Our target was a DUF4440 domain-containing protein from Euryarchaeota. The site spanned strands, helical residues and loops, mixing hydrophobic side chains with charged groups and exposed backbone.

The target's sequence was: MTLPGTPGPLATVLLAHEKARARAWKEKNTRALDVLLAPDFVEINALGRFSKKEVLKTLLPSLTLHEFIISDPRMVVASPDAAVLIYQCIEDITLKGQRIFGTFHVAAHYAKRENKWVLLVWQITPVSC

The binder, a nanobody, began as: EVQLVESGGGLVQPGGSLRLSCTTSTSLSNFYLMGWYRQAPGKQRELVASIYIIGLIKYADSMKGRFTISRDNARNTVFLEMNNLTTEDTAVYYCNARRLTSHGRTEEYWGQGTQVTVSS

The two are predicted to dock like this:
Amino acid sequence: MTLPGTPGPLATVLLAHEKARARAWKEKNTRALDVLLAPDFVEINALGRFSKKEVLKTLLPSLTLHEFIISDPRMVVASPDAAVLIYQCIEDITLKGQRIFGTFHVAAHYAKRENKWVLLVWQITPVSC
Amino acid sequence: EVQLVESGGGLVQPGGSLRLSCTTSTSLSNFYLMGWYRQAPGKQRELVASIYIIGLIKYADSMKGRFTISRDNARNTVFLEMNNLTTEDTAVYYCNARRLTSHGRTEEYWGQGTQVTVSS
């Protein structure tokens, strides 16, 4: 039985990566975000599907992330080198003058490559109320 | 109420050109994505080109180099310039617009379509 709020060692690492990802977005820190993302990274969000290049060059400059609050994390382990961190978040963003604020589900797909965990796929969808 | 009105379709000979227009009833800034789709008889509706409010433009592979999407915010209009048309481009062309709600959900709107016919 796993105690609530006490994530395992890998989950702690991947949560830290997700917090670093959010911090890089808030600060518009392209280099920090680049380091976290796999070269073949894909993001799926309400706007569509975006490559790493599109995220770094177009999406990051176009969005302002105000708040990203992670809750209820759980992890699905596919292999020693592949895991999915699933969580809820409160996300508060501005996109081209439009404020978007709500609760979302996130699936963050990580792989260990060259002894380093990198984000392969990041998917976010609204929670059905 | 959001309305999309397409125009500019018609009959054209192979090798010819057409410009389609889609005029919206509200500011284009309300839509994160505008695009053109087409549907030939007996085929599924397919993306032709799309233009994001954030500045990205995407084309279906089969249209690259021949078609150009653009927008005129002052006229609330999105265009599709189609060049070097062939009979395979014969289809009904539909305007599509997508808006985000304040809670991050997508609302999708379609025009009624405009016929493009390419025949010798």

Every structure and outcome here came from prediction, not from experiment. Residues were numbered sequentially along each chain, without an antibody scheme.

At the outset, the nanobody's first binding loop, CDR1, met target Ala46 and Leu47. CDR2 covered the target's Phe50 and nearby helical residues, while CDR3 ran along its Gln98 to Phe101 and reached Pro126.

The first mutant combined H103R and R105Y in CDR3, and it ranked higher than the start. Binder position 103 only grazed the target, before and after. Arg105 had rested on target Pro126 and hydrogen-bonded to the Val127 backbone; the tyrosine lay across Pro126, Ser128 and Cys129, bonding to the backbone of the latter two. A ring may have suited that surface, but neither substitution was tested alone. Both entered the parent sequence, the running best against which each new mutant was compared.

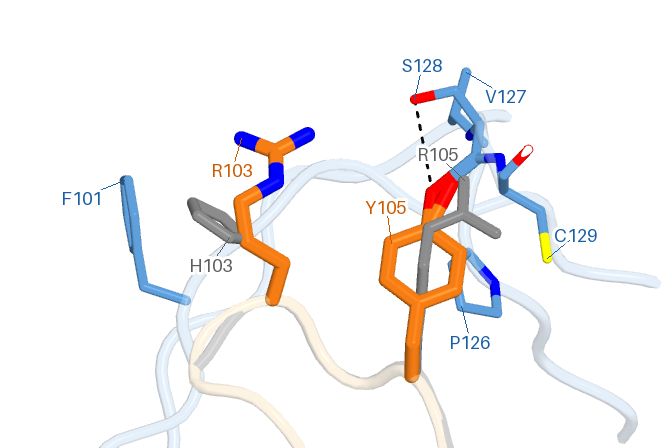
H103R and R105Y, with old side chains gray, new ones orange, and target Phe101 and Pro126 through Cys129 blue. Only one of the repeated predictions is pictured each time, with dashes for its possible hydrogen bonds; only those that persist from model to model count as bonds in the text.

Next came L100S with Y105L, and predicted binding was far weaker. In the parent sequence, Leu100 had nestled against target Leu47 and Ile100, its backbone bonding to Gln98. The mutant could not be placed reliably. Serine may have been too small and polar for that hydrophobic patch, although losing the Tyr105 ring could also have mattered.

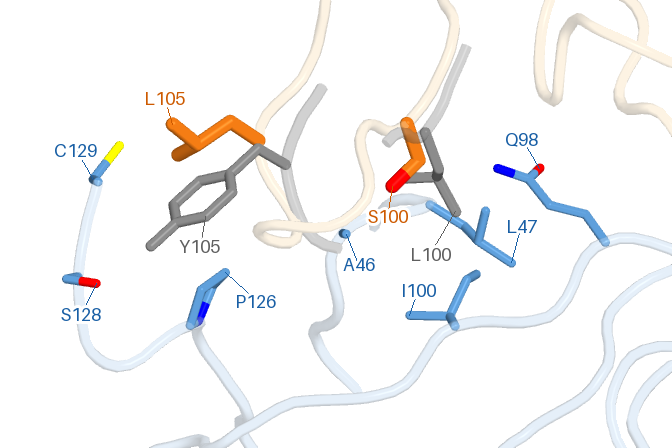
L100S and Y105L laid onto the earlier pose, near target Leu47, Ile100 and Pro126.

S102M, also in CDR3, was computed to be unfavorable. Methionine kept serine's backbone-to-backbone hydrogen bond with target Phe101, but elsewhere binder Tyr52 lost its bond to the target's Leu47 backbone. Perhaps the longer side chain shifted how the nanobody sat.

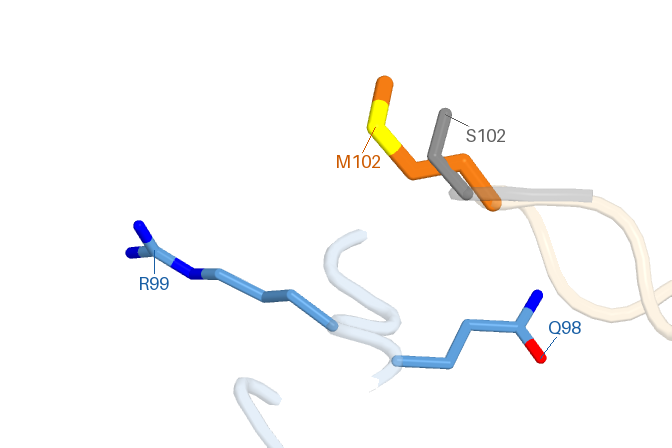
S102M beside target Gln98 and Arg99.

Pairing Y52D in CDR2 with Y105W gave a mutant that ranked far lower. Binder Tyr52 had leaned on target Leu47 and Phe50, and Tyr105 on the target's C-terminal end; afterwards, no dependable pose emerged. A charge against hydrophobic residues was one plausible cause, and tryptophan's bulk another.

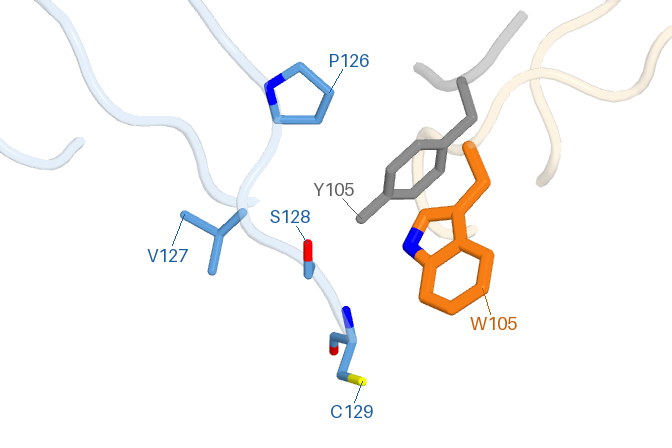
Y105W beside target Pro126 through Cys129.

With Y52V alone, the nanobody was predicted to bind far more weakly, and its placement was uncertain. Valine was hydrophobic, but it had neither the ring that had covered target Leu47 and Phe50 nor a hydroxyl to offer the backbone. Aspartate had lacked both too, suggesting that this position needed tyrosine's reach and shape.

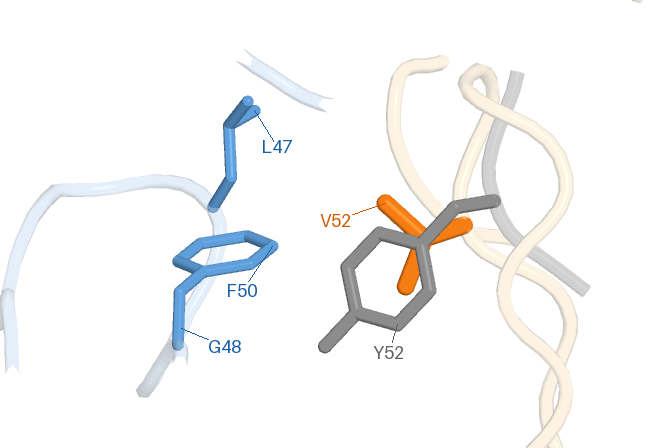
Y52V with target Leu47, Gly48 and Phe50.

One residue along, I53R was predicted to be strongly deleterious. The binder's isoleucine had lain against target Lys96, and the arginine mutant yielded no trustworthy complex. Lysine's hydrocarbon stem could accommodate a nonpolar neighbor, whereas its positive tip may have repelled arginine.

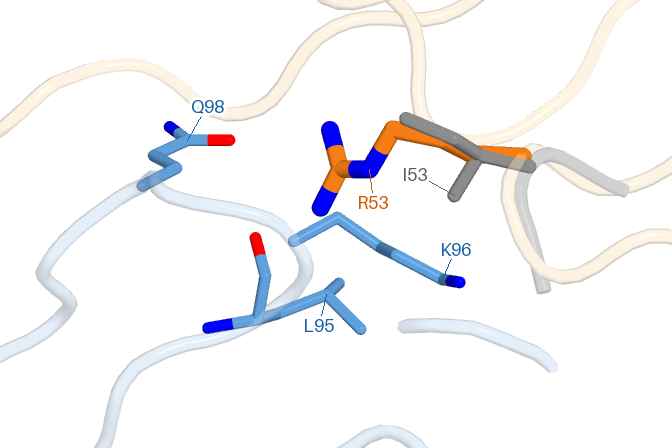
I53R laid onto the earlier pose, with target Leu95, Lys96 and Gln98.

Back in CDR3, Y105H was predicted to be neutral, so tyrosine stayed. Histidine held on to target Pro126 but gave up the packing and hydrogen bonds at Ser128 and Cys129. Those extra contacts apparently counted for little, and a ring against the proline may have been enough.

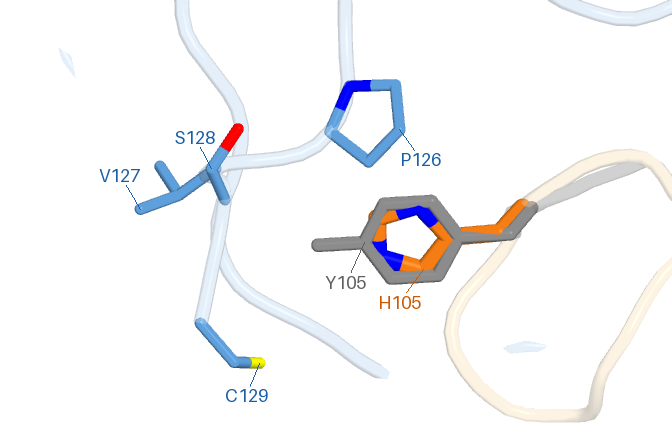
Y105H alongside target Pro126 through Cys129.

For the double mutant S102D and Y105E, predicted binding was much weaker. The original residues had engaged target Phe101 and the stretch around Pro126, but the new contacts could not be established. Acidic side chains are costly to strip of water, which might have explained the result, though the two effects could not be separated.

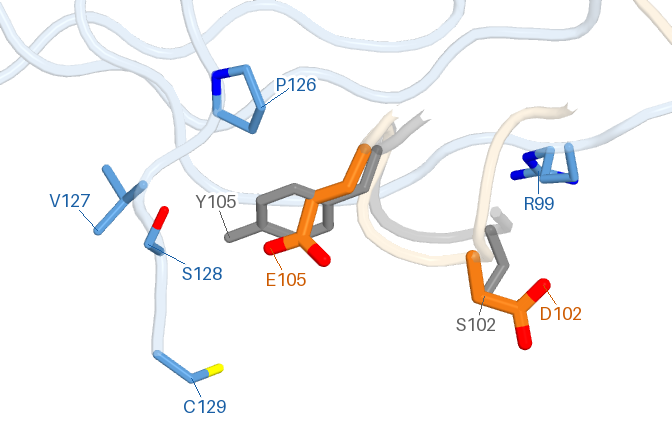
S102D and Y105E with target Arg99 and Pro126 through Cys129.

Over in CDR1, Y32N was computed to be highly favorable. Tyrosine had touched target Leu47 and hydrogen-bonded to the Ala46 backbone. Asparagine preserved the Leu47 contact and bonded to target Gln98 instead. The compact amide, able both to donate and to accept hydrogen bonds, probably fitted this space better than the large ring. Asn32 joined the parent sequence.

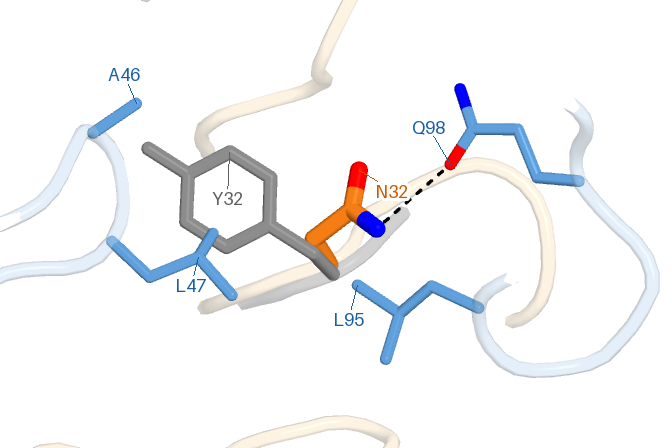
Y32N among target Ala46, Leu47, Leu95 and Gln98.

The CDR3 substitution T106P was predicted to be beneficial, and it was carried forward. Threonine had scarcely reached target Ala46, whereas proline settled against it. Binder Arg98 also gained a hydrogen bond to the Ala46 backbone, and binder Ile53 regained its contact with target Lys96. Proline's rigid, nonpolar ring may have both suited the alanine and steadied the loop.

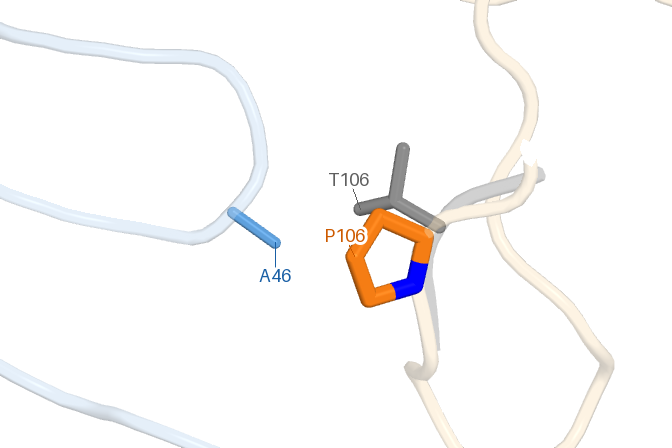
T106P next to target Ala46.

S102P left the ranking essentially unchanged and was not adopted. Like serine, proline made the backbone hydrogen bond with target Phe101, presumably through its carbonyl, since it had no amide hydrogen to donate. The serine hydroxyl therefore seemed dispensable.

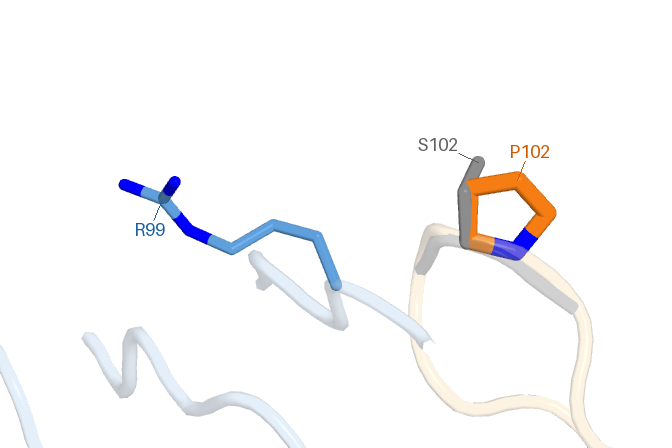
S102P near target Arg99.

When R98L was combined with S102P, predicted binding was about the same, and the parent sequence stood. The bond from binder position 102 to target Phe101 persisted. Leucine, however, lost arginine's hydrogen bond to target Ala46 and only brushed Ala46 and Leu47, suggesting that this bond had contributed little.

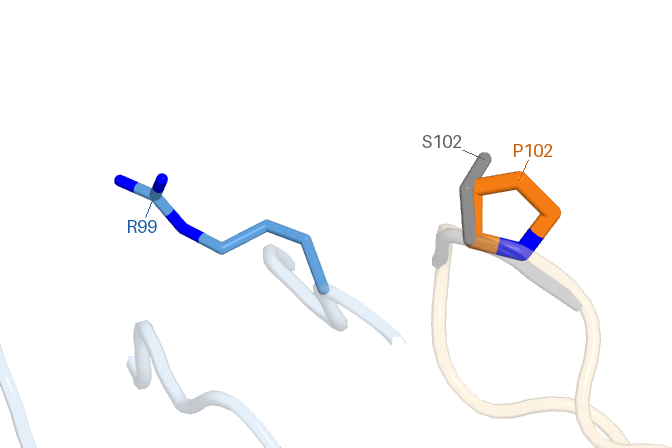
S102P from the double mutant, with target Arg99.

S29D, in CDR1, ranked level with the parent sequence and was set aside. Neither serine nor aspartate made lasting contact with the target, so the added charge probably had little to act on.

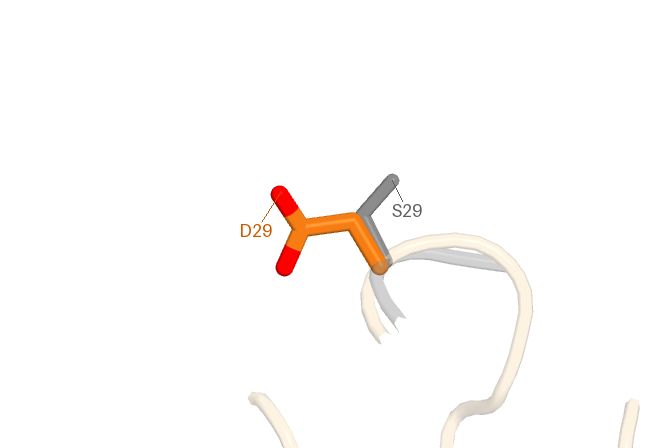
S29D, with no target residue close enough to be drawn.

In CDR2, K58T was computed to be very unfavorable. The binder's lysine had formed a salt bridge with target Glu54 and a hydrogen bond to the Arg49 backbone. With threonine, no convincing binding arrangement appeared. A short, uncharged side chain could not make that salt bridge and likely fell short of the backbone as well.

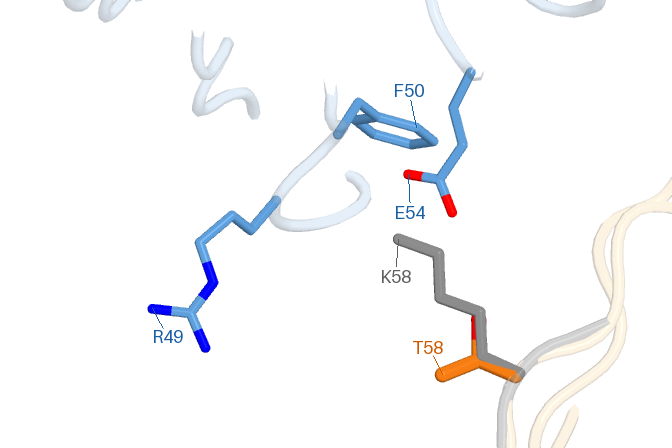
K58T laid onto the earlier pose, with target Arg49, Phe50 and Glu54.

Nearby, the L56N mutant ranked far lower than the parent sequence. Leucine had pressed against target Phe50 and Glu54, while the asparagine version had no well-defined position on the target. The two side chains were similar in size, so the likely trouble was a polar amide where the phenyl ring had met hydrocarbon.

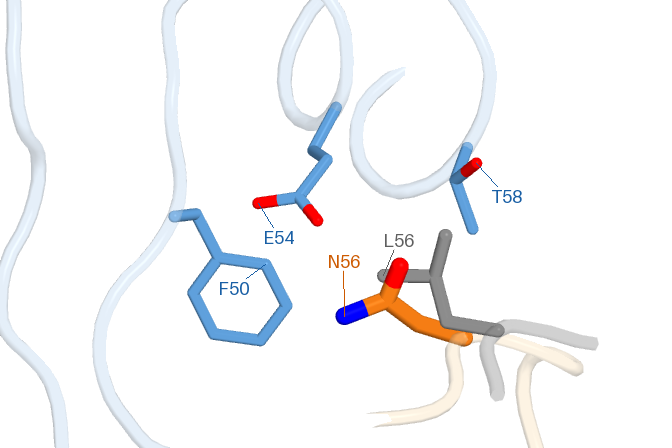
L56N with target Phe50, Glu54 and Thr58.

So where did that leave us? The best design carried Y32N, H103R, R105Y and T106P. It was predicted to bind far more tightly than the start, with a confidently modelled interface.

Its sequence was: EVQLVESGGGLVQPGGSLRLSCTTSTSLSNFNLMGWYRQAPGKQRELVASIYIIGLIKYADSMKGRFTISRDNARNTVFLEMNNLTTEDTAVYYCNARRLTSRGYPEEYWGQGTQVTVSS

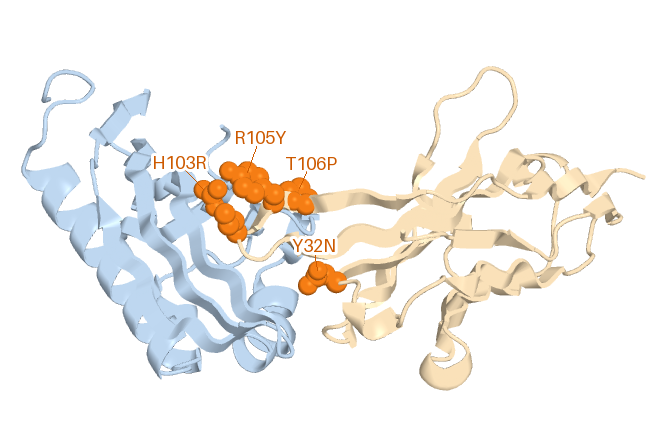
The whole final complex, with the target pale blue, the binder pale orange, and side chains changed from the start as orange spheres.

What, then, did this target want? In the binder's CDR2, the predictions favored tyrosine at 52 against target Leu47 and Phe50, nonpolar side chains at 53 and 56 against Lys96 and Phe50, and a long, positive one at 58 for Glu54. Binder Ile54 and Leu100 added hydrophobic packing, though the former was never varied and the latter never alone.

In the other loops, they favored a small amide at binder position 32, within reach of target Gln98, and proline at 106 against Ala46. Tyrosine or histidine served at 105, facing target Pro126, and serine or proline at 102, where the backbone made the contact. Binder positions 29 and 98 tolerated the changes tried.

The predictions argued against shrinking binder Tyr52 or Lys58, and against arginine at 53, a polar residue at 56 or methionine at 102. Acidic residues at 52, 102 and 105 also fared badly, though only double mutants tested them. Overall, the computed results favored keeping CDR2's hydrophobic contacts and salt bridge intact while refining the fit of the other two loops.